Student: The target is ribosome hibernation promoting factor from Bacteroidota.

Target sequence: MNYTENYEGIKLDVQAVDIEISDAIQESIRKKIAKLKRHAKKIDSIDVYFKEEANQATNTKSVRMRVGVPGNDVFAQDEGDNWYQLLDNVEDKLVRQLQKK

Starting nanobody, numbered sequentially: QVQLQESGGGLVQAGGSLRLSCAASGTTSIIDIMGWYRQAPGKEREFVATIYRDGFAFYADSVKGRFTISRDNAKNTVYLQMNSLKPEDTAVYYCAVVLEDDDTQRYWGQGTQVTVSS

This is the structural model for those sequences.
Amino acid sequence: MNYTENYEGIKLDVQAVDIEISDAIQESIRKKIAKLKRHAKKIDSIDVYFKEEANQATNTKSVRMRVGVPGNDVFAQDEGDNWYQLLDNVEDKLVRQLQKK
Amino acid sequence: QVQLQESGGGLVQAGGSLRLSCAASGTTSIIDIMGWYRQAPGKEREFVATIYRDGFAFYADSVKGRFTISRDNAKNTVYLQMNSLKPEDTAVYYCAVVLEDDDTQRYWGQGTQVTVSS
Repeated sequence: MNYTENYEGIKLDVQAVDIEISDAIQESIRKKIAKLKRHAKKIDSIDVYFKEEANQATNTKSVRMRVGVPGNDVFAQDEGDNWYQLLDNVEDKLVRQLQKK
Repeated sequence: QVQLQESGGGLVQAGGSLRLSCAASGTTSIIDIMGWYRQAPGKEREFVATIYRDGFAFYADSVKGRFTISRDNAKNTVYLQMNSLKPEDTAVYYCAVVLEDDDTQRYWGQGTQVTVSS
């Protein structure tokens, strides 16, 4: 499932090739965006890349996220077995980067 | 320390093409993300494209369909093929990478000038 939308002035690009992303996960992404916005003057764009490896017994899921801000952007990723936990961990990393410099 | 060396910039007429390259060295870590950014005089540095190790790529809307990012994982090198160049593409182009084992640290190249004349 893949989609691009304008969410509150932000270009959101979600890529989940051959993966179904539930409405609950999509809602979680939107809540994460709301929190990220509090830590940056302006966010232009957000990329989210969901991937699942069929050939592994554990840590089959990964989330990669880019937050585009004027003058710079920040990246984070995590691997594991739970989409919600991965999104939480990635958000925490992104918040910490946005608070620096 | 990771070192990034851009090449391929120059002066080109509108409608022309250029291919940028950036080789990364000085690390034994796997490079997860490679990308290109640009900064025109008097403007903020802006995102152009990124590519993940598996080859999946994201593009800024302003370059989608005209630019293609690619990478050679064996050489730790990222490329940007720029077609149908416009004067608005004039900028210093920067290479950037993120290592797999420290995704909070981004390394930057020194930049290469691209000038598109009308």

Tutor: All structures and binding effects here are computed predictions, not measurements.

Student: What does D103G in the nanobody's CDR3 do?

Tutor: It is predicted to strengthen binding, and gives the new parent sequence. Asp103 paired with target Lys93 and hydrogen-bonded to the Gln77 backbone. Gly103 instead bonds through its backbone to target Gln97 as the nanobody shifts, perhaps helped by glycine's flexibility.

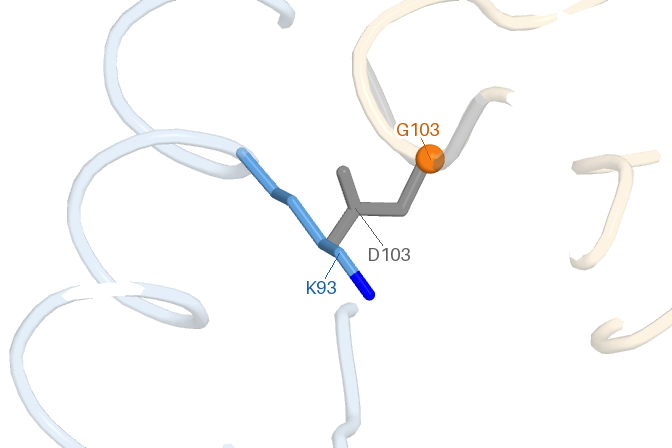
D103G near target Lys93, with the old binder overlaid on the new pose, the old side chain gray, the new residue orange and target residues blue. Each close-up shows one of several predicted models, with close polar atoms joined by dashes; some don't hold up in repeat predictions, and the text doesn't count them.

Student: What about I33L in CDR1 with R106N in CDR3?

Tutor: The modelled interface deteriorates sharply. Leu33 keeps isoleucine's contact with target Phe75 but misses Ala76. Asn106 keeps arginine's hydrogen bond to target Asn72 but loses Asp73 and Gln97. This round cannot separate their effects.

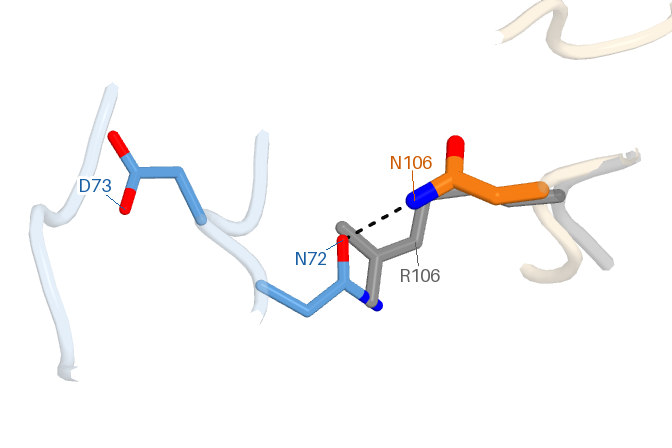
R106N with target Asn72 and Asp73, the old binder overlaid on the new pose.

Student: And R106Y?

Tutor: Predicted binding is essentially unchanged, so Arg106 stays. Tyrosine gives up the bonds to target Asn72 and Asp73, but lies against Val74 and Gln97 and bonds to the Phe75 backbone. The exchange appears to be even.

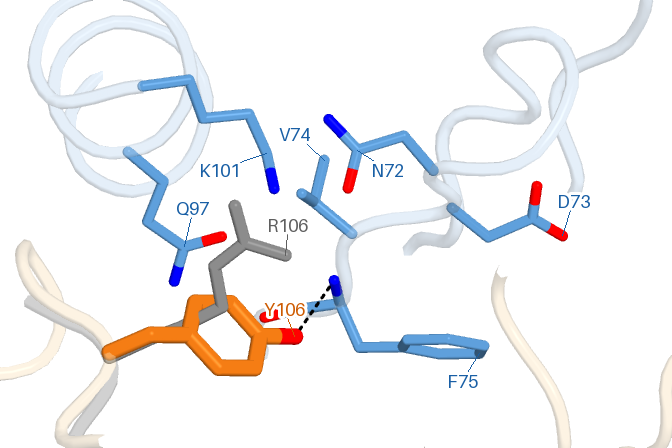
R106Y among target Asn72, Asp73, Val74, Phe75 and Gln97.

Student: How does T50Y in CDR2 fare?

Tutor: It is predicted to destabilize the complex. Threonine and tyrosine both rest against target Phe75, so the contacts leave the loss unexplained, though the larger ring finds no new partner.

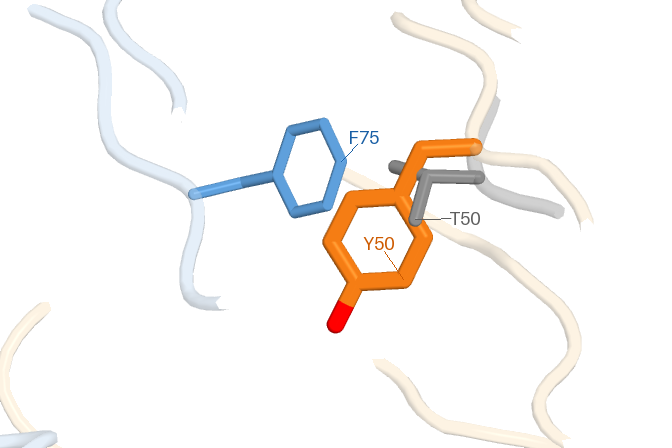
T50Y beside target Phe75.

Student: What follows from D32S in CDR1?

Tutor: The modelled interface holds steady, and the parent sequence stands. Asp32 hydrogen-bonds to target Gln77, which the shorter serine only grazes, so that bond seems dispensable.

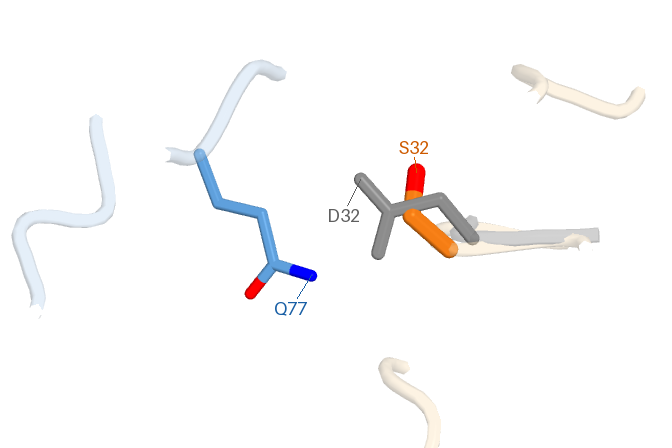
D32S beside target Gln77.

Student: Suppose Y52F in CDR2 comes with G103E.

Tutor: Binding is predicted to weaken greatly. Phe52 lacks tyrosine's hydroxyl but still meets target Arg64 and Gln77, and adds Ala76. Glu103 keeps the backbone bond to target Gln97, touches Lys93 and forms a salt bridge with Arg96. These gains do not explain the decline, and neither replacement can be singled out.

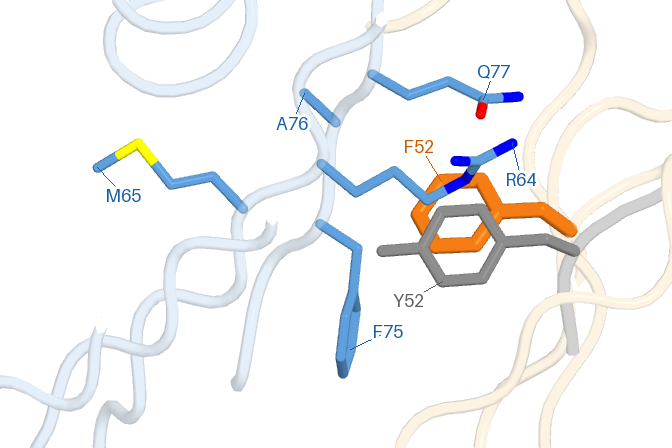
Y52F with target Arg64, Phe75, Ala76 and Gln77.

Student: What does R106N do alone?

Tutor: It is predicted to weaken binding. The pose shifts, and Asn106 keeps the bond to the target's Asp73 backbone and touches Phe75, but loses Asn72 and Gln97. The decline is milder than with I33L included, suggesting that leucine added a cost.

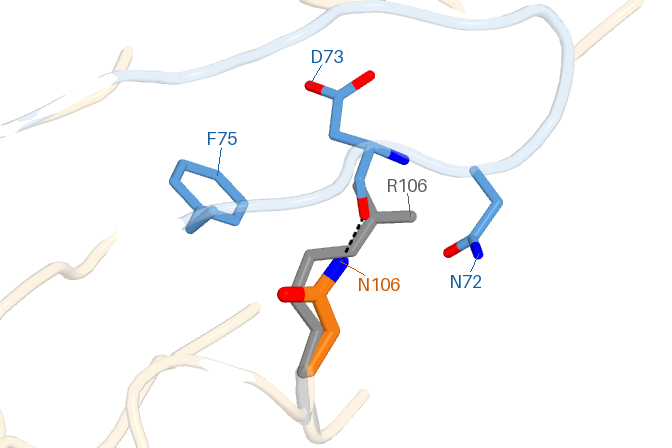
R106N with target Asn72, Asp73 and Phe75, the old binder overlaid on the new pose.

Student: And R106P?

Tutor: This is predicted to destabilize the complex severely. The nanobody shifts, and proline touches only target Phe75. Unlike arginine, tyrosine or asparagine, it cannot donate a hydrogen bond, which may matter beside the target's backbone.

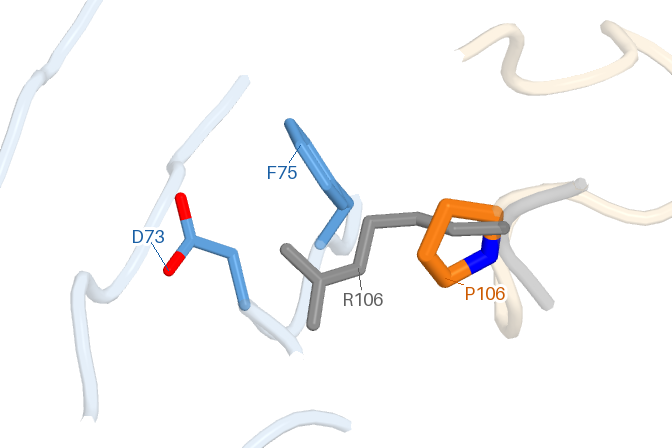
R106P with target Asp73 and Phe75, the old binder overlaid on the new pose.

Student: What happens with I33V?

Tutor: The modelled interface deteriorates markedly. Valine, a carbon shorter, still touches target Phe75 but not Ala76. Since leucine also seemed costly, isoleucine's exact shape may matter more than hydrophobicity alone.

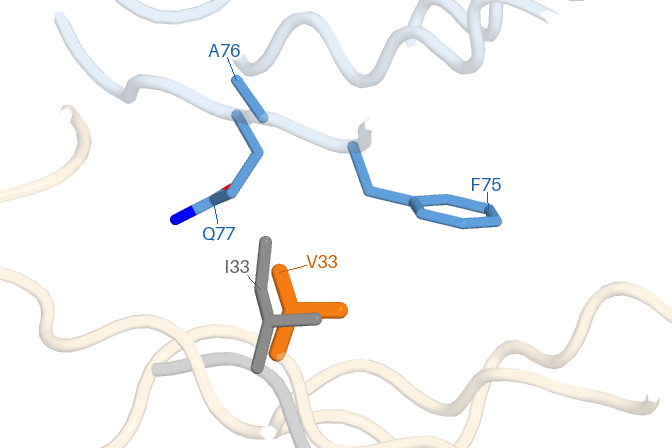
I33V near target Phe75, Ala76 and Gln77.

Student: And I33P at the same position?

Tutor: Predicted binding weakens greatly, so Ile33 stays. Proline loses target Ala76 and scarcely reaches Phe75, while binder Asp32 loses its packing against target Gln77. The ring probably covers this patch poorly and may also constrain CDR1.

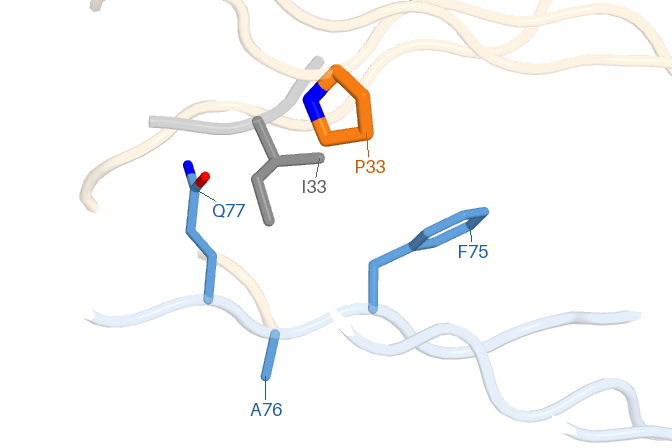
I33P near target Phe75, Ala76 and Gln77.

Student: How about F56G in CDR2 with G103R?

Tutor: The pair is predicted to stabilize the complex, and both enter the parent sequence. Gly56 gives up most of phenylalanine's contact with target Tyr49. Arg103 trades the Gln97 bond for packing against target Gln77, despite the like charge of target Arg64 nearby. In the shifted pose, binder Asp32 pairs with that arginine and binder Tyr37 bonds to target Asp73, while Ile33 leaves target Ala76. Neither replacement can take the credit alone.

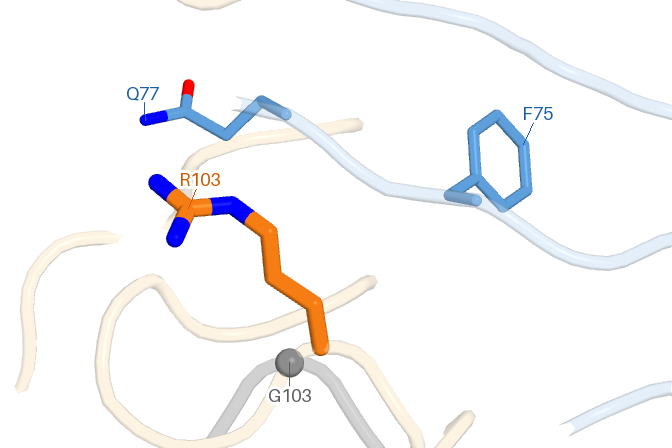
G103R with target Phe75 and Gln77, the old binder overlaid on the new pose.

Student: What does V98L in CDR3 do?

Tutor: The modelled interface improves, and Leu98 is carried forward. Val98 had no stable contact in the parent sequence, whereas the longer leucine reaches target Phe75 as binder Arg106 leaves it. A nonpolar side chain plausibly suits that aromatic ring better.

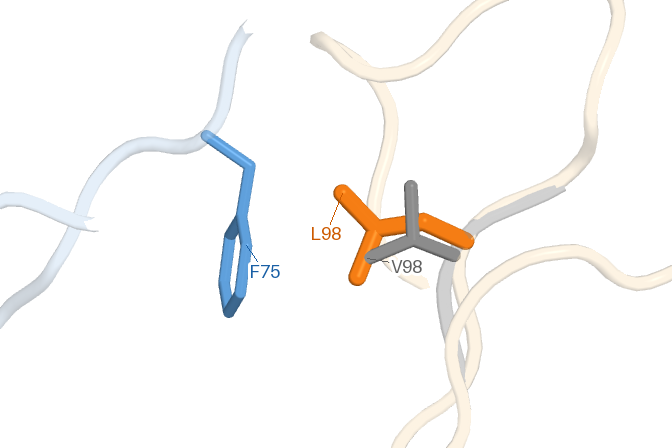
V98L beside target Phe75.

Student: And R103Y?

Tutor: Predicted binding stays level, and Arg103 remains. Tyrosine loses the hydrogen bond arginine now makes to target Gln77, but avoids the like charge of Arg64 and lies against Phe75, Ala76 and Gln77. Positive charge seems unnecessary here.

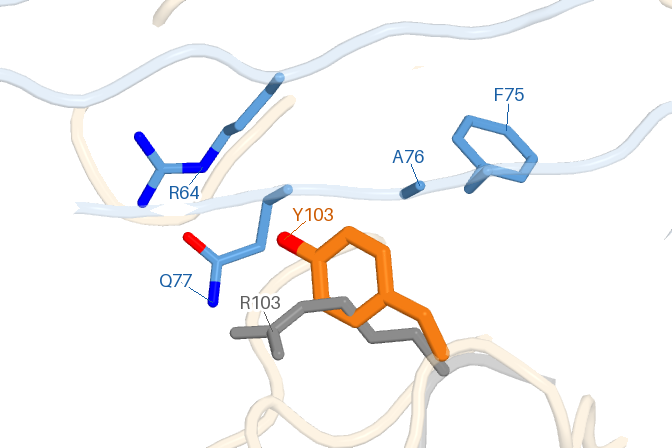
R103Y with target Arg64, Phe75, Ala76 and Gln77.

Student: What about its neighbour, T104Q?

Tutor: The modelled interface is much the same, so Thr104 stays. Glutamine keeps the contact with target Gln97 and adds a hydrogen bond to Lys100. Water may compete for that bond, leaving little gain.

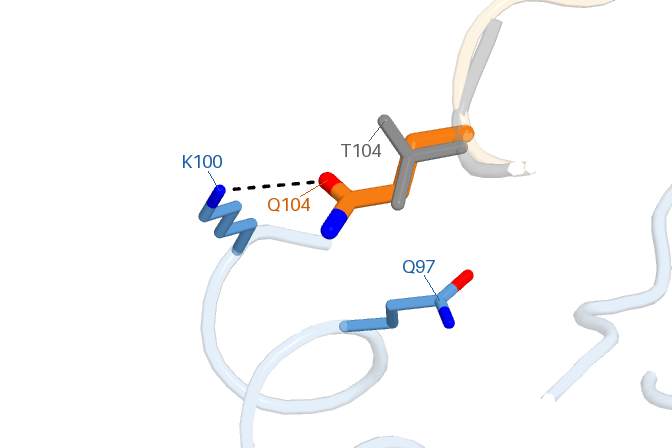
T104Q with target Gln97 and Lys100.

Student: How does D32S fare in the current parent sequence?

Tutor: Again predicted binding hardly moves, and Asp32 is kept. Serine loses the salt bridge with target Arg64 and merely brushes Gln77. Binder Arg103 also loses its Gln77 bond but is no longer close to Arg64, so losses and relief may cancel.

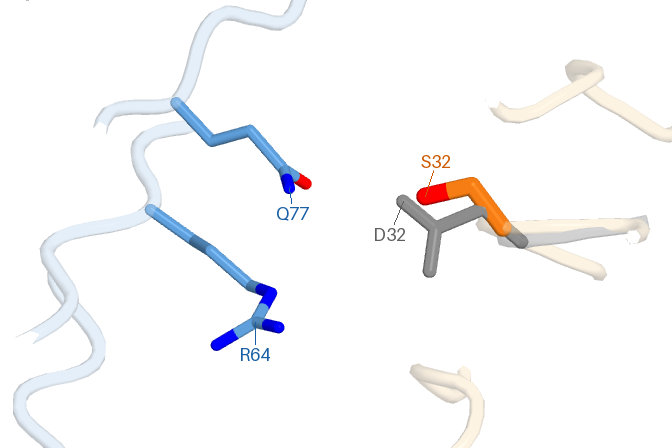
D32S with target Arg64 and Gln77.

Student: What does Y52R do?

Tutor: It is predicted to destabilize the complex badly. Tyr52 lay against target Tyr49 and Arg64, while the variant has no reliable placement, so its contacts are unknown. Repulsion from Arg64 is a plausible cause.

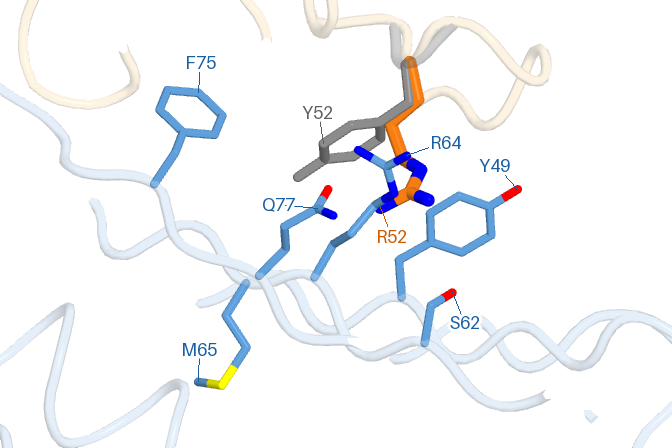
Y52R near target Tyr49 and Arg64, the variant overlaid on the earlier design's pose.

Student: And D54S in CDR2 together with R106N?

Tutor: Predicted binding is about equal, and neither is adopted. Ser54 keeps the hydrogen bond to target Tyr49 but loses the salt bridge with Lys51. Asn106 exchanges arginine's salt bridge and hydrogen bond with target Asp73 for contact with Asn72, to which binder Arg45 now bonds. R106N was costly earlier, so either the changed parent sequence or Ser54 may cushion it.

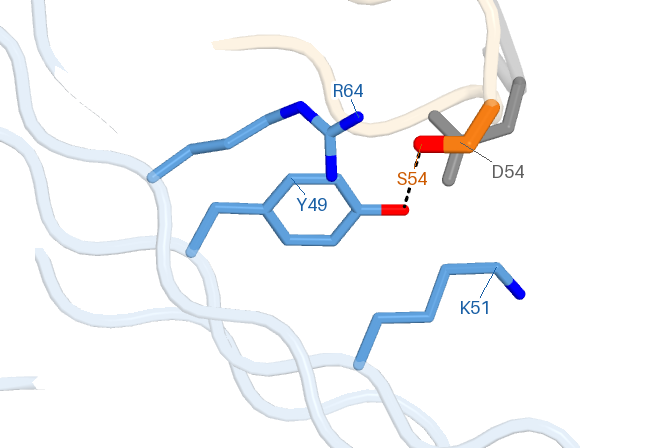
D54S with target Tyr49, Lys51 and Arg64.

Student: What happens with F58H in CDR2?

Tutor: The modelled interface deteriorates. Phe58 spreads across target Asp13, Gln15, Asp47, Val48 and Tyr49. Histidine gains a hydrogen bond to Asp13 but loses Val48 and Tyr49, and binder Asp54 also parts from Tyr49. Broad coverage appears more valuable than the new bond.

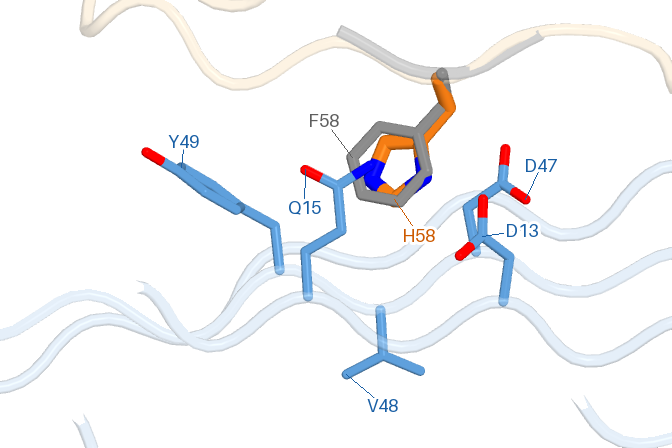
F58H with target Asp13, Gln15, Asp47, Val48 and Tyr49.

Student: And F58M?

Tutor: Binding is predicted to weaken, so Phe58 stays. Methionine keeps most of the contacts but misses target Asp13, and binder Tyr59 loses its backbone bond to target Lys11. Together with histidine, this suggests that the strand surface prefers a broad nonpolar ring.

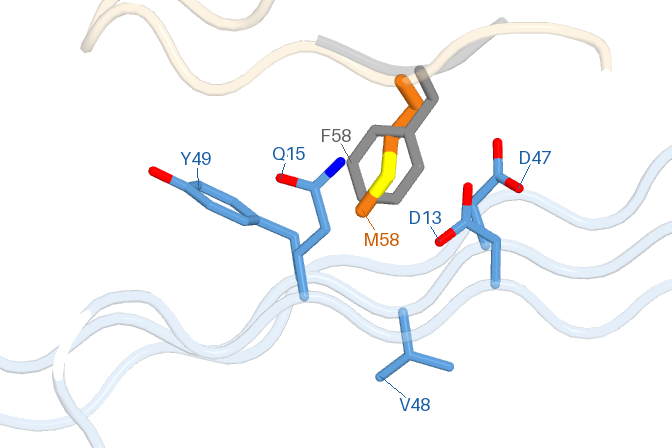
F58M with target Asp13, Gln15, Asp47, Val48 and Tyr49.

Student: Which design comes out best?

Tutor: The one carrying F56G, V98L and D103R. It is predicted to bind far more strongly than the start, with a confidently modelled interface.

Its sequence is: QVQLQESGGGLVQAGGSLRLSCAASGTTSIIDIMGWYRQAPGKEREFVATIYRDGGAFYADSVKGRFTISRDNAKNTVYLQMNSLKPEDTAVYYCAVLLEDDRTQRYWGQGTQVTVSS

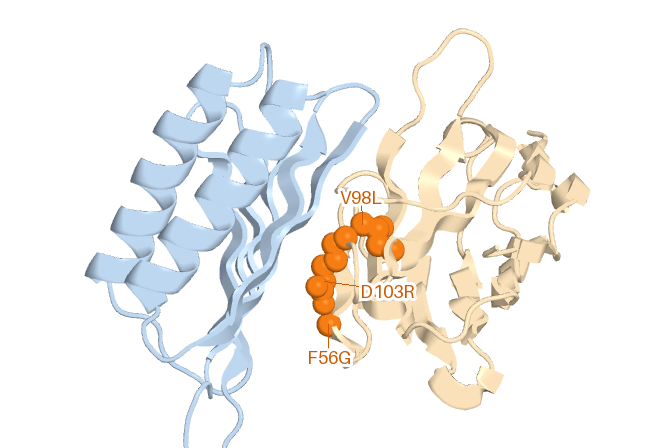
The final complex, with the target pale blue, the binder pale orange and side chains that differ from the start as orange spheres.

Student: So what does this target want from a binder?

Tutor: The predictions favor well-fitted packing on its strands. Around target Phe75, that means isoleucine at binder position 33, leucine at 98 and threonine rather than tyrosine at 50. They favor Phe58 across the surface from target Asp13 to Tyr49, and Tyr52 against target Tyr49 and Arg64. Framework residues add polar contacts, Tyr37 with target Asp73 and Asp61 with target Lys11, though neither is varied here.

Binder position 106 seems to suit a long hydrogen-bond donor, arginine or tyrosine, with asparagine tolerated in only one setting. Position 103 accepts arginine or tyrosine alongside Gly56, while 32 and 104 tolerate the polar alternatives tried.

The predictions argue against reshaping Ile33, replacing Phe58 with histidine or methionine, and placing arginine at 52 or proline at 106. An extra hydrogen bond or salt bridge does not by itself promise stronger predicted binding.